# A nanobody against a DUF86 domain-containing protein

The target was a DUF86 domain-containing protein from Gammaproteobacteria, possibly one domain of a longer chain. The site was a largely helical surface that mixed acidic, basic and hydrophobic side chains.

Target sequence: MDRFGDNYQESILEHVKQCLEELEELQAISTSRTWTRLEYRAAERLLHILIEAAIGYAKQRVKKTAVAIPSDAYQAFEKLVDLNILNAQELVTWKKIIGLRNVLVHDYLNLNRELIKSIIDKQDYKVIADFFAKA

The binder was a 120-residue nanobody, starting from this sequence: QVQLQESGGGSVQAGGSLRLSCVASGSSISIYDVDWYRQAPGKQRELVAGIFISGYKYYGDFVKGRFTISRDNAKNTVYLQMDSLKPEDTAVYYCAALNFRRAPLFYDYWGHGTQVTVSS

Residues are numbered sequentially along each chain, without antibody-specific numbering. All structures and effects described here came from a structural model and remain unverified predictions. Each mutant carried one edit to the parent sequence, meaning the best design up to that point.

## The CDR2 tyrosines and the end of CDR3

The Y58R mutant, in CDR2, was predicted to bind far less avidly than the parent sequence. The binder's Y58 had packed against target L91 and V92 and hydrogen-bonded to target K95. With arginine, the model could not place the binder reliably. A flexible, positive side chain was presumably a poor replacement for a ring lying between hydrophobic residues and a lysine.

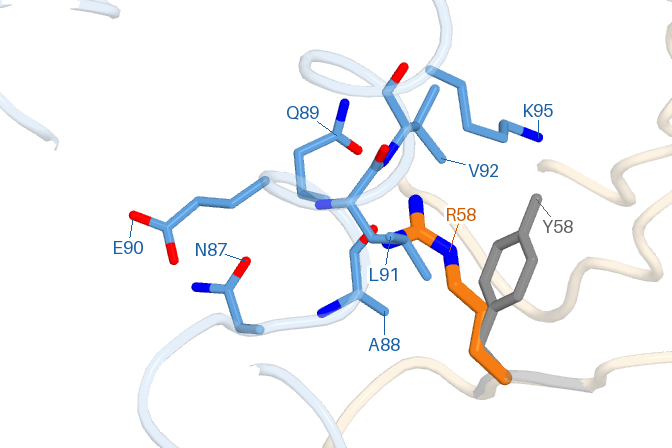
Y58R overlaid on the parent's pose near target L91, V92 and K95, with the old side chain gray, the new one orange and target residues blue. Dashes in these pictures mark polar contacts in a single prediction; the description keeps to bonds found in a majority of the models.

Binding-wise, the Y58F mutant was predicted to be impaired, and its pose was also uncertain. Phenylalanine kept the ring but lacked the hydroxyl for bonding to target K95. Its smaller penalty, compared with arginine, suggested that both ring and hydroxyl contributed.

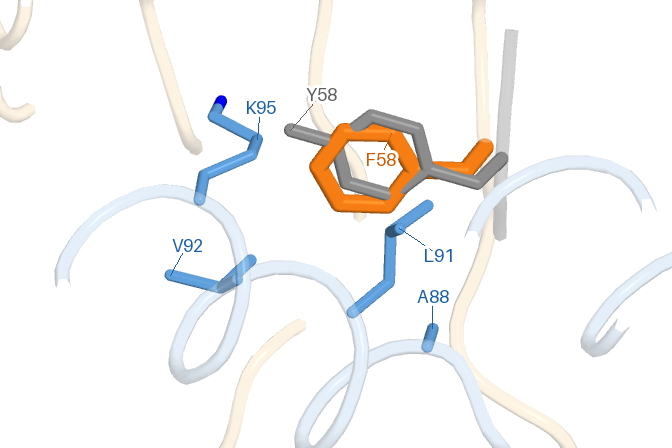
Y58F beside target A88, L91, V92 and K95.

The D108L mutant was likely to bind much less avidly than the parent sequence. The binder's D108, late in CDR3, had made no lasting contact with the target, so the contacts did not explain why leucine left the pose unresolved. The aspartate may have supported the loop's shape or offset nearby positive charge.

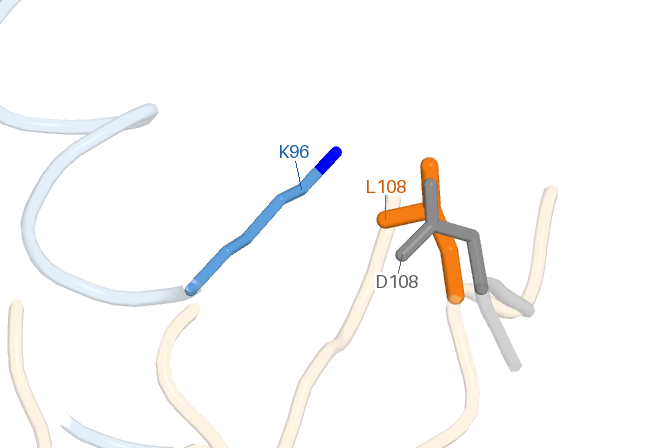
D108L overlaid on the parent's pose near target K96.

The neighbouring Y107T mutant was predicted to bind worse. The binder's Y107 also lacked a stable target contact, yet threonine gave no dependable pose. The ring may have had a structural role within the nanobody.

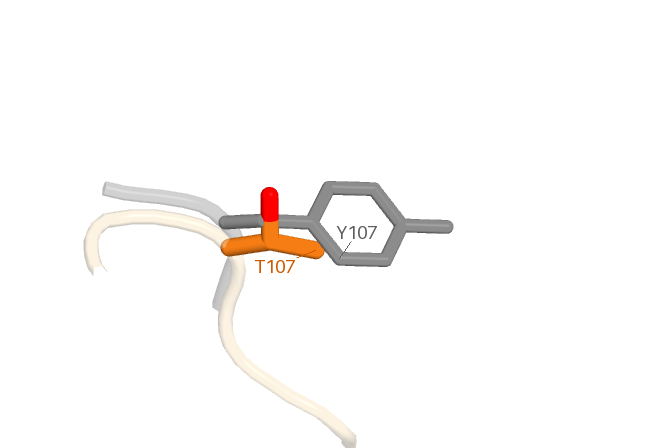
Y107T, with no target residue close enough to draw.

Back in CDR2, the Y56H mutant was expected to bind less avidly than the parent sequence. The binder's Y56 had packed against target E78, D82 and L91, and hydrogen-bonded to D82 and the backbone of E78. Histidine left the placement in doubt. Although aromatic and able to form hydrogen bonds, it is shorter than tyrosine and perhaps could not reach the same partners.

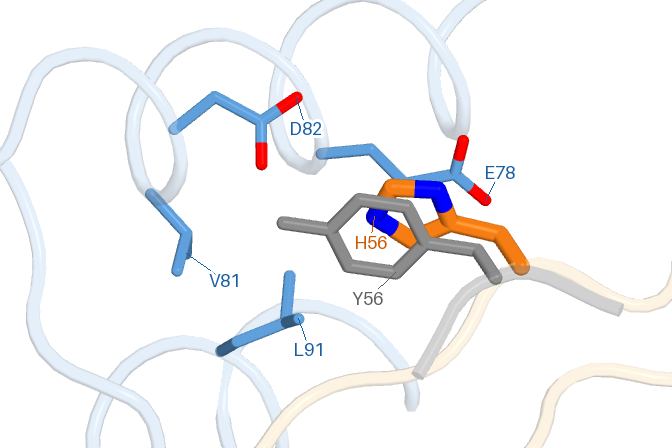
Y56H among target E78, V81, D82 and L91.

## The middle of CDR3 and the CDR1 aspartates

For the L105K mutant, predicted binding was improved. The CDR3 leucine had rested on target G99, whereas the lysine made no persistent contact. Elsewhere, binder P104 gained packing against target N110, and binder F106 against target K96. The benefit may have come from the loop settling differently once this position held a side chain suited to water. L105K joined the parent sequence.

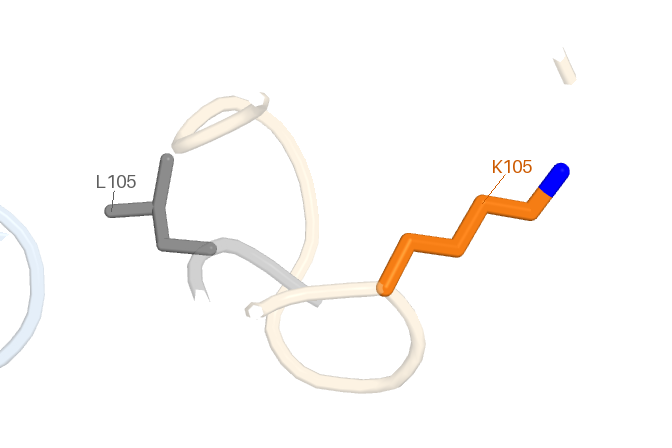
L105K with the previous binder overlaid on the new pose and no target residue close enough to draw.

The D35V mutant, in CDR1, was likely to bind far less avidly than this new parent. The binder's D35 had formed a salt bridge with target K95 in the starting design, though by now it only grazed target V92. Valine yielded no trustworthy pose. So faint a contact hardly explained the loss, but a negative charge near K95 may still have mattered.

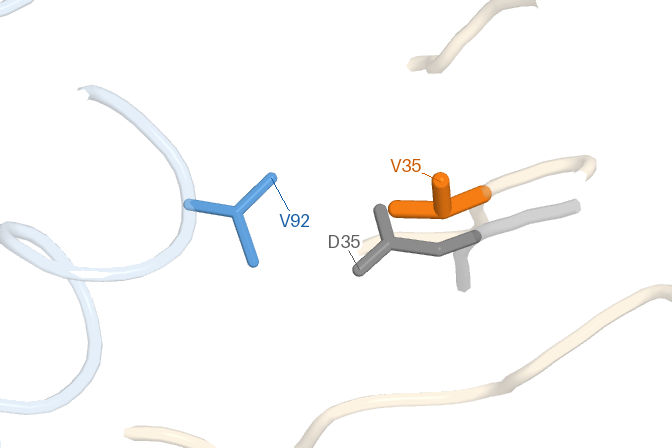
D35V next to target V92.

The R101G mutant, in CDR3, was predicted to bind much worse. In this parent, the binder's R101 had no consistent target contact, and with glycine the model did not settle on a pose. The contacts offered no explanation, although glycine can loosen a loop by widening its range of backbone angles.

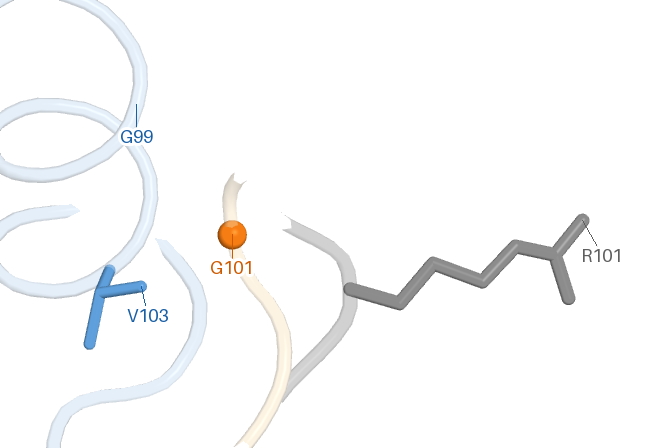
R101G near target G99 and V103.

The D33I mutant, in CDR1, was expected to bind far less avidly than the parent sequence. The binder's D33 had both packed against target K95 and formed a salt bridge with it. Isoleucine gave no reliable pose, plausibly because it put hydrocarbon where the lysine's positive charge had found a partner.

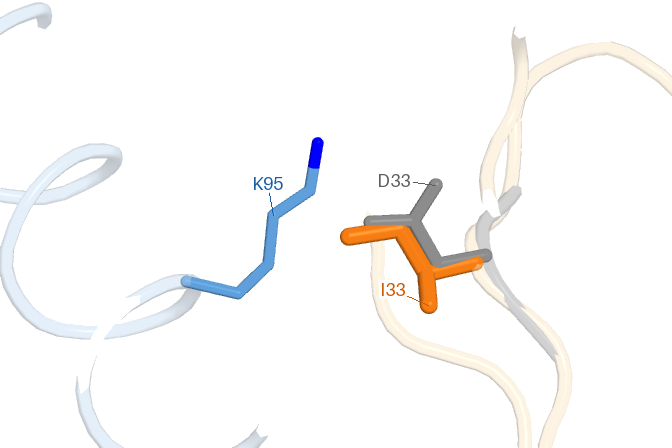
D33I overlaid on the parent's pose beside target K95.

## Positions 52 and 33, facing target K95

Binding-wise, the F52I mutant was predicted to be severely impaired. The binder's F52, in CDR2, had packed against target E78, L91 and K95, and isoleucine left the complex poorly defined. Hydrophobicity alone was evidently not enough, and a side chain that branches close to the backbone may have fitted badly here.

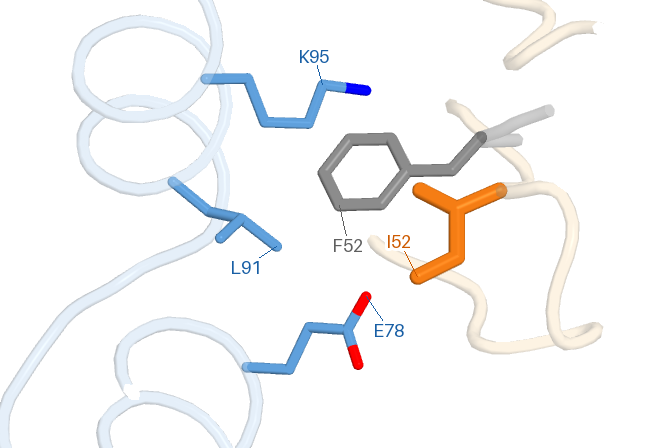
F52I among target E78, L91 and K95.

The D33W mutant was likely to bind far less avidly than the parent sequence. Tryptophan could not supply the salt bridge to target K95, and again no convincing pose emerged. An aromatic ring can interact favorably with lysine, but here it apparently could not replace a compact negative charge.

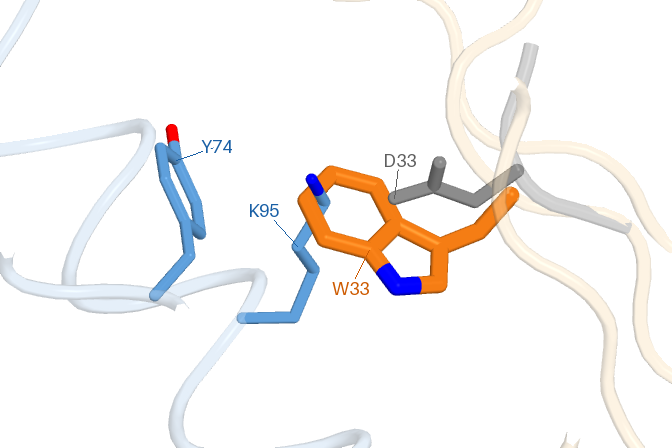
D33W overlaid on the parent's pose near target Y74 and K95.

The F52S mutant was predicted to bind much better. Serine gave up the ring's packing and only brushed target E78 and K95. Binder D33 also lost its packing against K95, while keeping the salt bridge, and binder P104 lost its contact with target N110. These losses did not account for the gain. One reading, consistent with the isoleucine result, was that a small polar residue left more room and suited the two charged neighbours. F52S was carried forward alongside L105K.

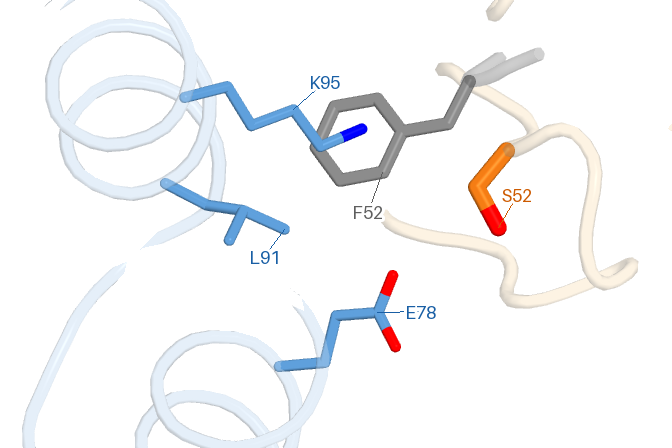
F52S among target E78, L91 and K95.

## Around target Y74, K95 and A88

The F100W mutant, in CDR3, was expected to bind about as well as the updated parent sequence. The binder's F100 had packed against target Y74, K95 and K96, and its backbone had hydrogen-bonded to Y74. Tryptophan retained only the Y74 packing, and binder R101 lost the contact it had by then made with Y74. The larger ring may have compensated, but the contacts did not show how.

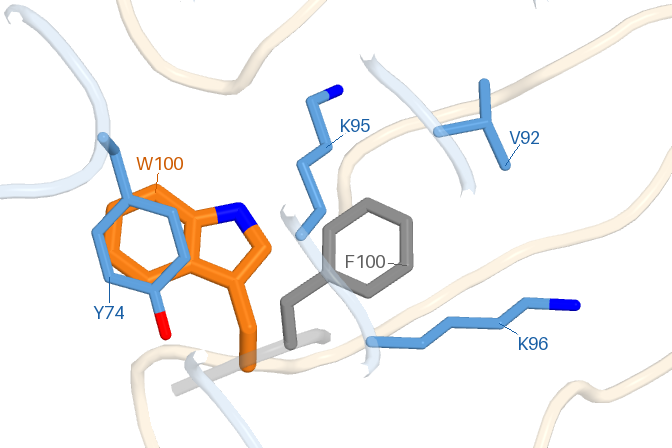
F100W near target Y74, V92, K95 and K96.

For the D33T mutant, predicted binding was impaired. The salt bridge to target K95 dwindled to a marginal contact, and a new hydrogen bond from binder S52 to target E78 did not make up the difference. Small, polar threonine cost less than isoleucine or tryptophan had, though in a different parent. All three pointed to the value of the negative charge.

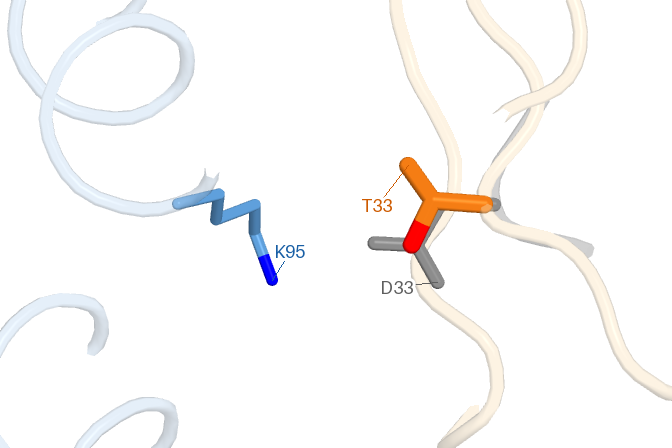
D33T beside target K95.

The Y59A mutant, in CDR2, was likely to bind about as well as the parent sequence. Tyrosine and alanine alike made only glancing contact with target A88, so this ring seemed to add little to the interface. The parent sequence kept Y59.

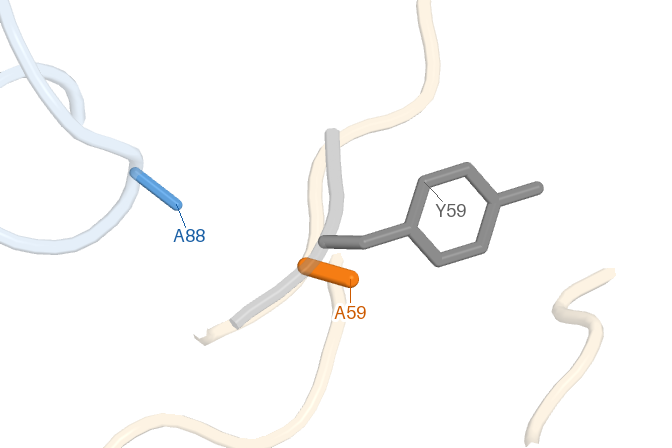
Y59A next to target A88.

The R101G mutant, now made in the parent carrying F52S, was predicted to bind better. The binder's R101 had packed against target Y74, whereas G101 formed a backbone hydrogen bond to target N102. Binder R102 took over the packing on Y74, binder F100 gained contact with target V92, and binder S52 hydrogen-bonded to target E78.

The same edit had been strongly unfavorable before F52S, the only difference between the two parents. Glycine's flexibility may have paid off only once serine allowed the binder to sit differently. R101G was kept.

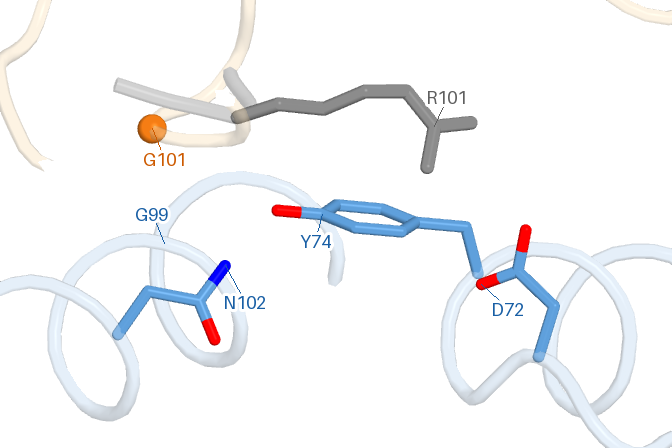
R101G near target D72, Y74, G99 and N102.

## The interface as a whole

The best design combined L105K, F52S and R101G. It had a confidently modelled interface and was predicted to bind far better than the starting nanobody.

Final sequence: QVQLQESGGGSVQAGGSLRLSCVASGSSISIYDVDWYRQAPGKQRELVAGISISGYKYYGDFVKGRFTISRDNAKNTVYLQMDSLKPEDTAVYYCAALNFGRAPKFYDYWGHGTQVTVSS

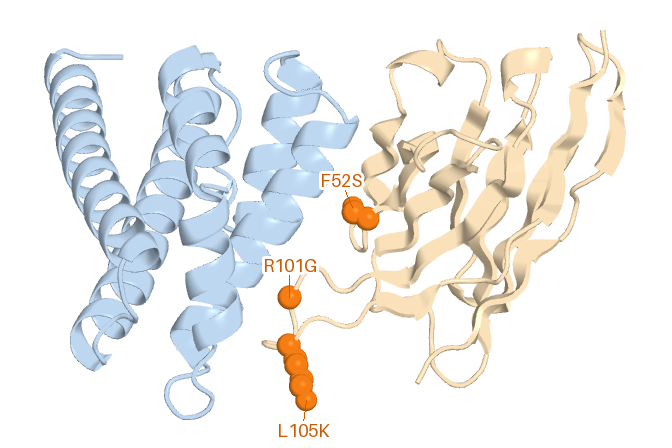
The final complex, with the target pale blue, the binder pale orange and the side chains that differ from the start as orange spheres.

The predictions favored a binder organized around target K95, with aspartate at binder position 33 for the salt bridge and tyrosine at 58 for a hydrogen bond and packing on target A88 and L91. Target E78 and D82 were best served by tyrosine at binder position 56 and a small, polar serine at 52. In the framework, binder L47 covered target A88 and V92, though it was never varied.

In CDR3, the model favored lysine over leucine at 105 and accepted either aromatic residue tried at 100. It preferred glycine at 101 only with S52 present. In that arrangement, binder R102 lay against target Y74, binder P104 against target H106, and binder F106 across target G99, L100 and V103.

The predictions argued against removing the charge from binder D33 or D35, replacing the tyrosines at 56 and 58, or placing isoleucine at 52. They also favored keeping binder Y107 and D108, even though neither held a steady contact with the target.